Researcher: How can a small protein grip a chain in which greasy and aromatic side chains sit among charged ones? It has to cover the former without stranding the latter away from water. Our target is a glycosyltransferase sequence from the Bacillus cereus group, possibly a single domain, and our binder is a 93-residue minibinder.

Target: MITISLCMIVKNEEHTLDRCLQSVKGIPDEIIILDTGSIDRTKEIAKKWTNQVYNFKWIHDFSAARNEAFRHATMDYIFWLEMIF

Starting binder: KRRVVIGVRPTGSTGEPVATLALNPDTTDDEPAEDRLQTTIDAISLVLRRNKNNPEELEEALAELAADFFRNTPDFEAFIDPDALRSFMRAQQ

Modeller: All structures and binding effects here are computed, not measured in a laboratory. The starting binder has no reliably predicted position on the target.

Researcher: Take V18L/R86D, in the binder's second strand and third helix, with no dependable contacts to compare against.

Modeller: The pair is predicted to boost binding and becomes the working design. Leu18 rests on target Tyr77, and Asp86 forms a salt bridge with target Arg66. Reversing the charge plausibly turns repulsion into attraction, though the longer leucine may also contribute.

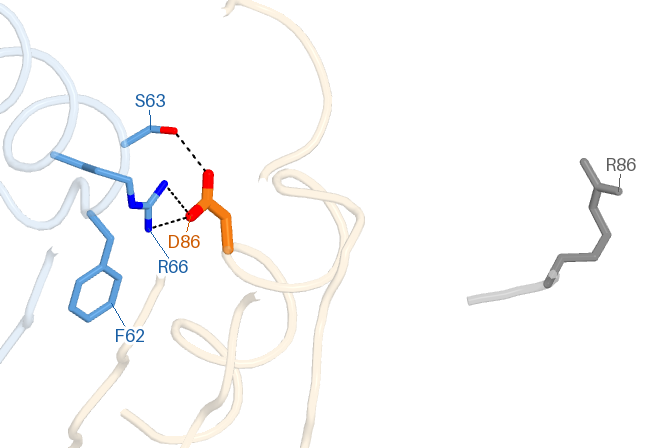
R86D near target Phe62, Ser63 and Arg66, with the old binder laid onto the new pose; old side chains are gray, new ones orange and target residues blue. In every panel, a dashed line is a polar contact in that particular model; the discussion ignores those that don't recur across predictions.

Researcher: What about R3L/E34K/L37M? Binder Arg3, in the first strand, grazes target Glu82 through Phe85. In the first helix, Glu34 brushes target Thr16 and Leu37 brushes Met83.

Modeller: Predicted binding is essentially unchanged, so the working design stands. Leu3 makes a backbone hydrogen bond with target Ile84 and Met37 lies against Met83, while Lys34 has no lasting contact. These changes may be minor or may cancel.

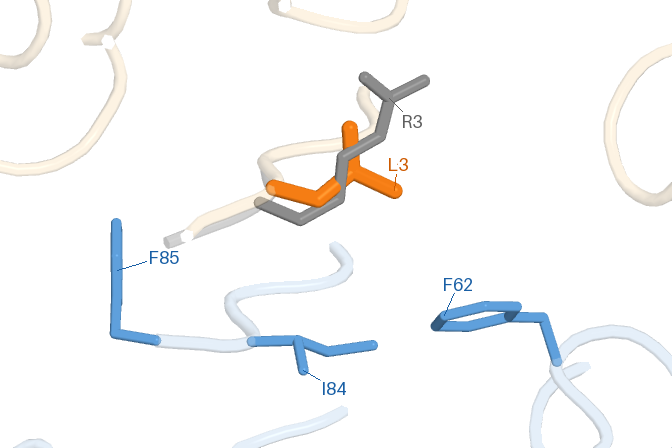
R3L beside target Phe62, Ile84 and Phe85.

Researcher: And G7Y/E59R? Binder Gly7, in the first strand, pairs its backbone with target Trp80. Glu59, in the second helix, hydrogen-bonds to target Tyr77.

Modeller: This is a far poorer predicted binder and is set aside. It has no dependable pose. A ring replacing glycine could crowd the paired strands, and arginine cannot accept a hydrogen bond as glutamate does, so either could be responsible.

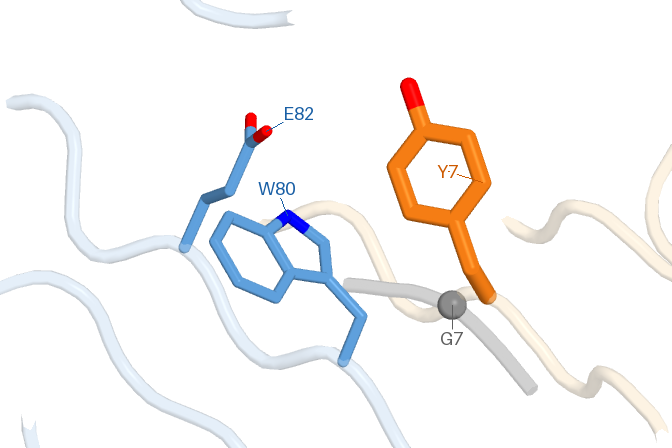
G7Y with target Trp80 and Glu82.

Researcher: Consider V5I/E59N. Binder Val5, also in the first strand, leans on target Glu82 and shares a backbone hydrogen bond with it. Glu59 has its bond to target Tyr77.

Modeller: The substitutions are predicted to diminish binding, and neither is kept. The pose again becomes uncertain. Isoleucine may be too large here, or asparagine too short to reach the tyrosine.

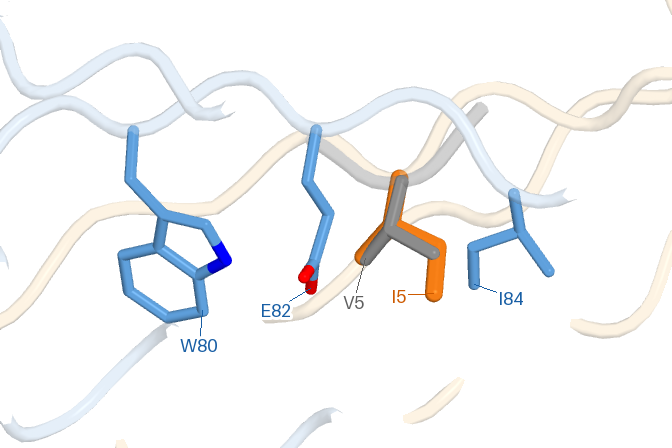
V5I near target Trp80, Glu82 and Ile84.

Researcher: What does I41Y do alone? Ile41 sits in the binder's first helix, against target Leu81.

Modeller: It makes a poorer predicted binder, so isoleucine stays. With no reliable pose there are no new contacts to read, but a rigid, polar-tipped ring probably fits this greasy spot less well.

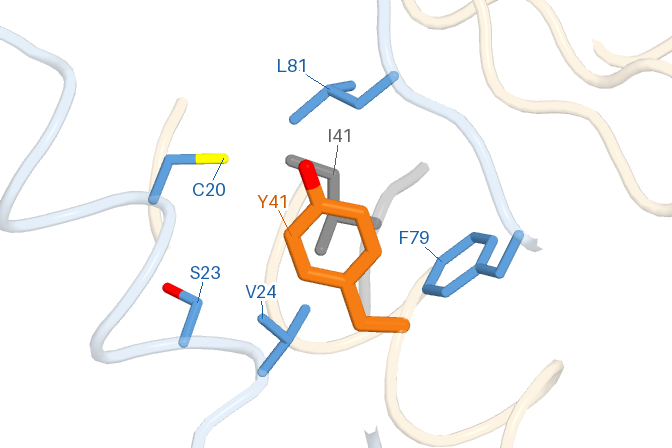
I41Y among target Cys20, Ser23, Val24, Phe79 and Leu81.

Researcher: How about P10F/L48F? Binder Pro10, in the first strand, touches target Tyr77. Leu48, in the first helix, nestles among target Ile4, Ile27 and Phe79.

Modeller: Together they are predicted to diminish binding and are dropped. No clear pose emerges. Phenylalanine could overfill the space that leucine occupies, although the change at position 10 cannot be excluded.

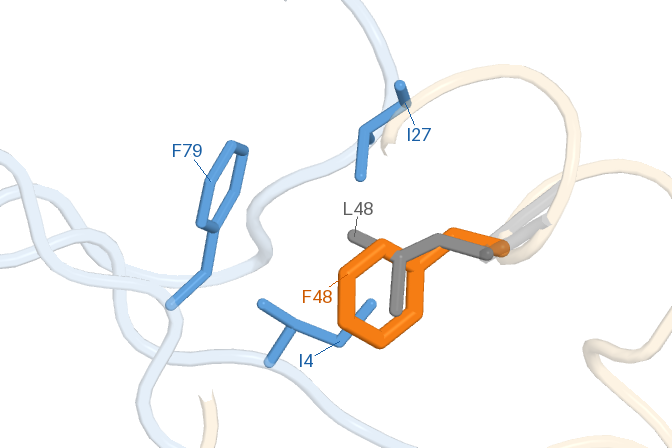
L48F with target Ile4, Ile27 and Phe79.

Researcher: Now P10R/T11R/K52R. Binder Pro10 touches target Tyr77. Loop residue Thr11 contacts target Ala73 and Ile78 and hydrogen-bonds to the backbone from Met75 to Tyr77. Lys52, in another loop, pairs its backbone with target Ile2.

Modeller: This is a better predicted binder and becomes the working design. Arg10 still touches target Tyr77. Arg11 spreads across target Ala73, Thr74, Met75 and Ile78, bonding to the backbone from Thr74 to Asp76. Arg52 adds packing on target Met1 and Ile4, a hydrogen bond to the Ile27 backbone and a salt bridge with Asp29. Arginine's reach and multiple hydrogen-bond donors probably suit these loops, but the credit cannot be divided.

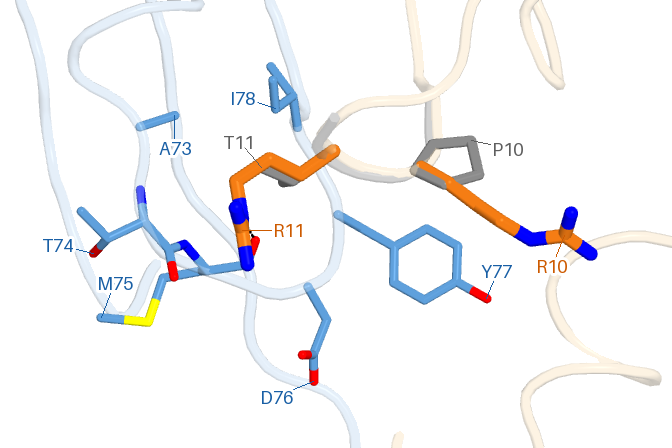
T11R and P10R along target Ala73 through Ile78.

Researcher: What of R3Q/A19L? Binder Arg3 now touches target Phe62, pairs with the Ile84 backbone and forms a salt bridge with Glu82, with Arg66 close by. Ala19, in the second strand, skims target Trp80.

Modeller: The pair is predicted to boost binding greatly, and both are carried forward. Gln3 keeps the contacts with target Phe62 and Ile84, while Leu19 still only skims Trp80. Relieving repulsion from target Arg66 may outweigh losing the salt bridge and binder Asp86's hydrogen bond to target Ser63. The earlier design with uncharged Leu3 showed no gain, however, so glutamine's polarity, Leu19 or the changed background may matter.

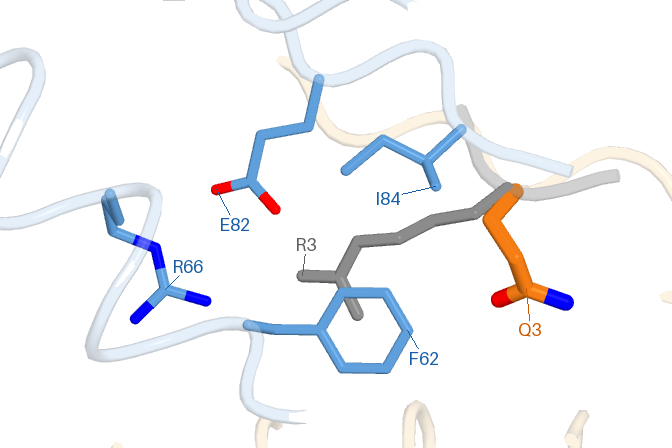
R3Q with target Phe62, Arg66, Glu82 and Ile84.

Researcher: Then V5A/S45A? Binder Val5 lies against target Glu82, while Ser45, in the first helix, lightly touches target Val24, Ile27 and Phe79.

Modeller: There is no appreciable change in predicted binding, and the pair is not adopted. Ala5 keeps the backbone bond and contacts target Trp80, while Ala45 remains marginal. That tryptophan gains binder Thr20 and Leu85 as neighbours but loses Arg9 and Pro17, perhaps an even trade.

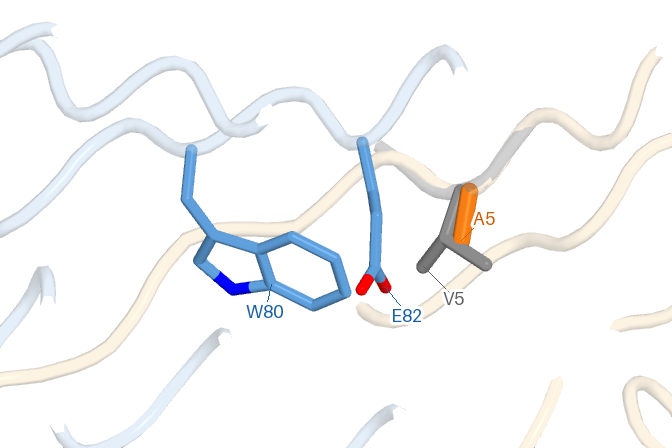
V5A beside target Trp80 and Glu82.

Researcher: Consider D42Y/E59W. Binder Asp42, in the first helix, just reaches target Ser23. Glu59 both rests on and hydrogen-bonds to target Tyr77.

Modeller: The result is a much poorer predicted binder, which is discarded. Tyr42 remains peripheral, Trp59 has no stable contact, and binder Leu58 loses target Ile2. New contacts with target Arg19 and Cys20 apparently do not compensate. Every design replacing Glu59 has fared worse, suggesting that its hydrogen bond matters, although each carries another substitution.

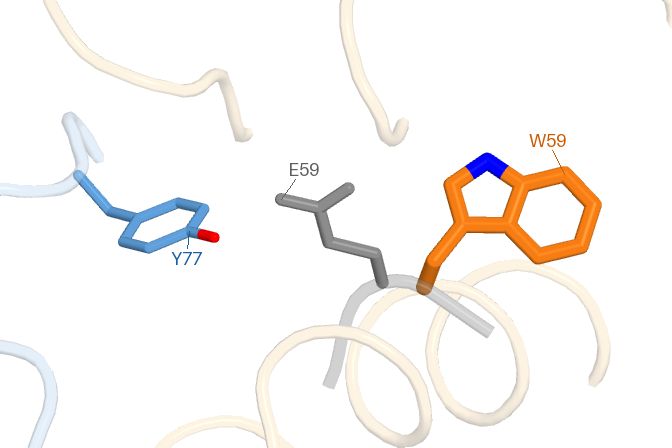
E59W and target Tyr77.

Researcher: What happens with R11A/L58K? Binder Arg11 spans the target loop from Ala73 to Asp76 and touches Ile78. Leu58, in the second helix, contacts target Ile2 and Tyr77.

Modeller: They are predicted to diminish binding, so neither stays. Ala11 keeps the backbone pairing with target Asp76 and touches Ile78, but loses Ala73 through Met75. Lys58 retains both partners while bringing a charge to a greasy patch. Either could be costly.

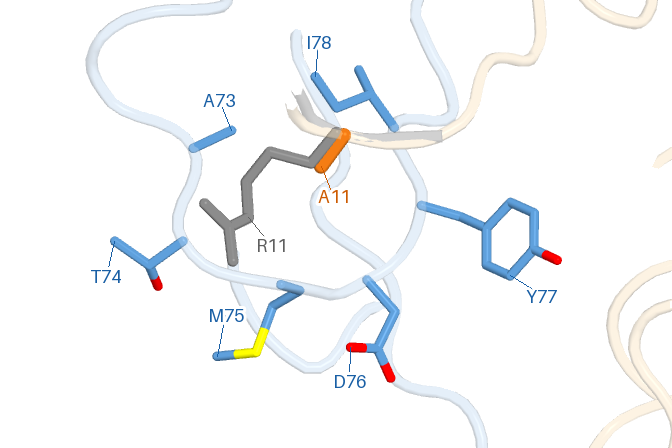
R11A along target Ala73 through Ile78.

Researcher: And V4Y/I6Y, in the binder's first strand? Val4 grazes target Glu82, and Ile6 sits on target Leu81.

Modeller: Predicted binding holds about level, leaving the working design as it is. Tyr4 reaches target Met83, Tyr6 stays on Leu81, and binder Ile41 picks up target Cys20. The rings seem to be accommodated without a net benefit.

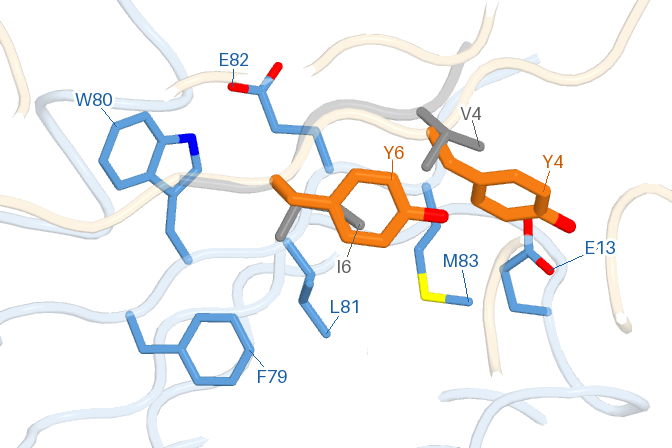
I6Y and V4Y near target Glu13 and Phe79 through Met83.

Researcher: What about D42L alone? Binder Asp42 has only its glancing contact with target Ser23.

Modeller: It is neither a better nor a poorer predicted binder, and aspartate stays. Leu42 is just as peripheral. Packing increases elsewhere, but binder Gln3 loses its backbone bond with target Ile84. This tolerance at position 42 hints that E59W caused the earlier loss, though leucine is not tyrosine.

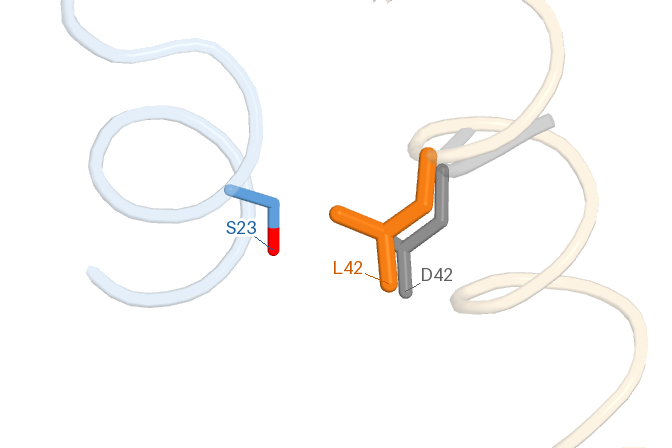
D42L beside target Ser23.

Researcher: Take N54S/P82D. Neither binder Asn54, in a loop, nor Pro82, in the third helix, has a persistent target contact.

Modeller: These are predicted to boost binding and join the working design. Ser54 only brushes target Ile2, and binder Asp82 has no steady partner, so the contacts do not explain the gain.

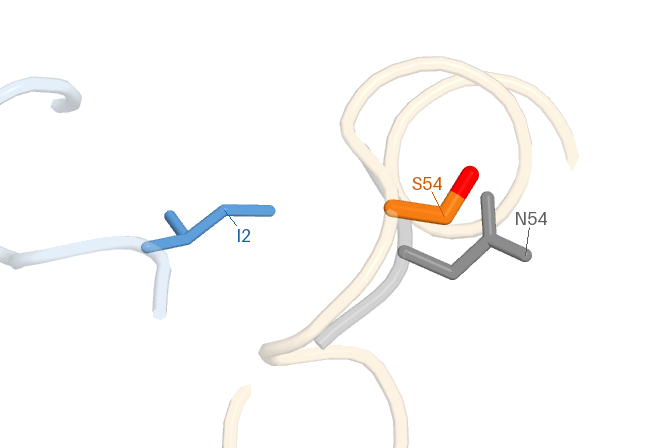
N54S near target Ile2.

Researcher: How does V4N/L85S fare? Binder Val4 grazes target Glu82, and Leu85, in the third helix, grazes target Arg66.

Modeller: It is a poorer predicted binder and is not retained. Asn4 meets target Phe85, while Ser85 has no regular contact. Binder Asp86 loses its salt bridge with target Arg66, and binder Met89 and Gln93 leave target Phe62. Leucine may help seat that helix, though asparagine could also unsettle the strand.

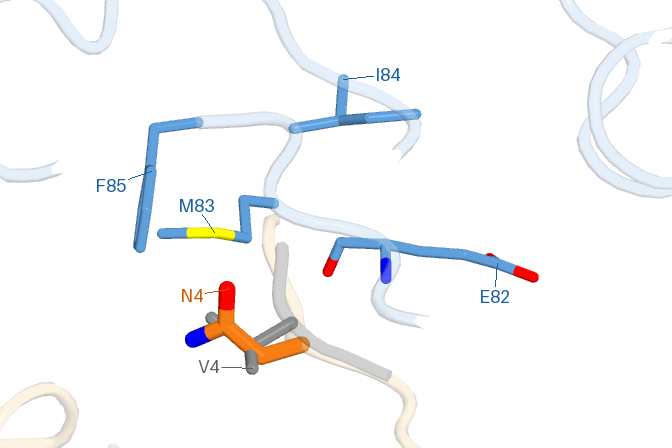
V4N with target Glu82 through Phe85.

Researcher: And V5A by itself? Binder Val5 still leans on target Glu82 and pairs with its backbone.

Modeller: Alone, it is predicted to boost binding and is kept. Ala5 preserves the backbone bond and contacts target Trp80. Binder Leu85 also meets that ring and Val4 gains target Met83, while Arg9 and Pro17 leave Trp80 and Ile6 leaves Leu81. A smaller side chain may let the surfaces settle together, consistent with the loss in the design carrying Ile5. The earlier neutral result could reflect S45A or the absence of N54S/P82D.

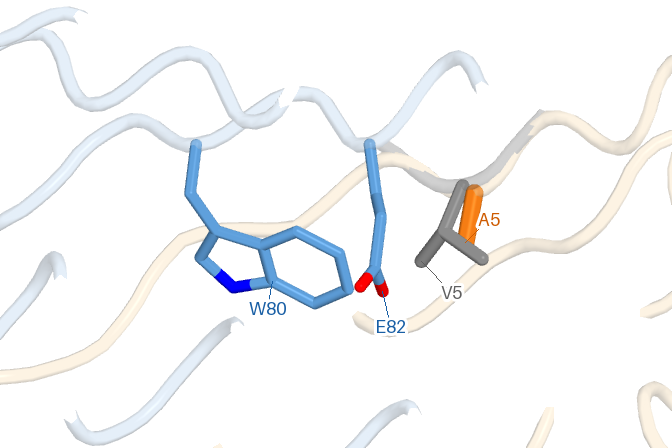
V5A with target Trp80 and Glu82.

Researcher: Which design is best overall?

Modeller: This last one, a far better predicted binder than the start, with a confidently modelled interface. It carries R3Q/A5 in the first strand alongside P10R, and its full set of substitutions is R3Q/V5A/P10R/T11R/V18L/A19L/K52R/N54S/P82D/R86D.

Final binder: KRQVAIGVRRRGSTGEPLLTLALNPDTTDDEPAEDRLQTTIDAISLVLRRNRNSPEELEEALAELAADFFRNTPDFEAFIDDDALDSFMRAQQ

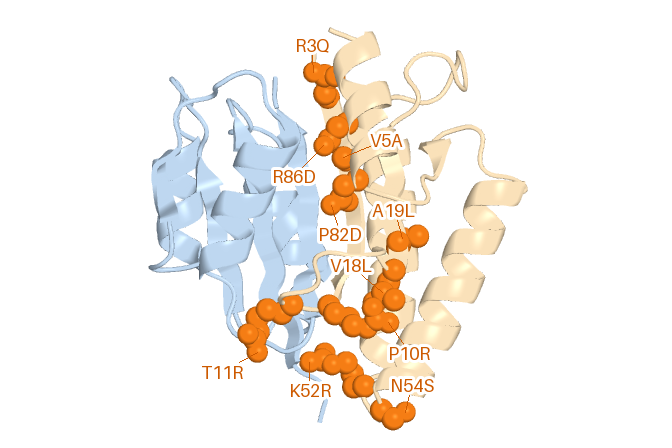
The whole final complex, with the target pale blue, the binder pale orange and side chains that differ from the start as orange spheres.

Researcher: So what does this target want from a binder?

Modeller: The predictions favor a strand that pairs with the target's backbone: binder positions 3, 5, 7, 9 and 11 bond to target Ile84, Glu82, Trp80, Ile78 and Asp76. They favor small residues facing target Trp80, with alanine at 5 and probably glycine at 7. Aliphatic side chains suit the surrounding greasy surface: binder Ile41 on target Leu81, Leu48 among Ile4, Ile27 and Phe79, Leu18 and Leu58 on Tyr77, and Leu85 on Trp80.

Among polar contacts, they favor binder arginines at 11 and 52 for the target's loop backbones and Asp29, glutamate at 59 for target Tyr77, and aspartate at 86 with neutral glutamine at 3 near target Arg66. They disfavor tyrosine at binder position 41 and, less certainly because those substitutions came in pairs, rings at 7 or 48, replacing Glu59, trimming Arg11, and polar residues at 58 or 85.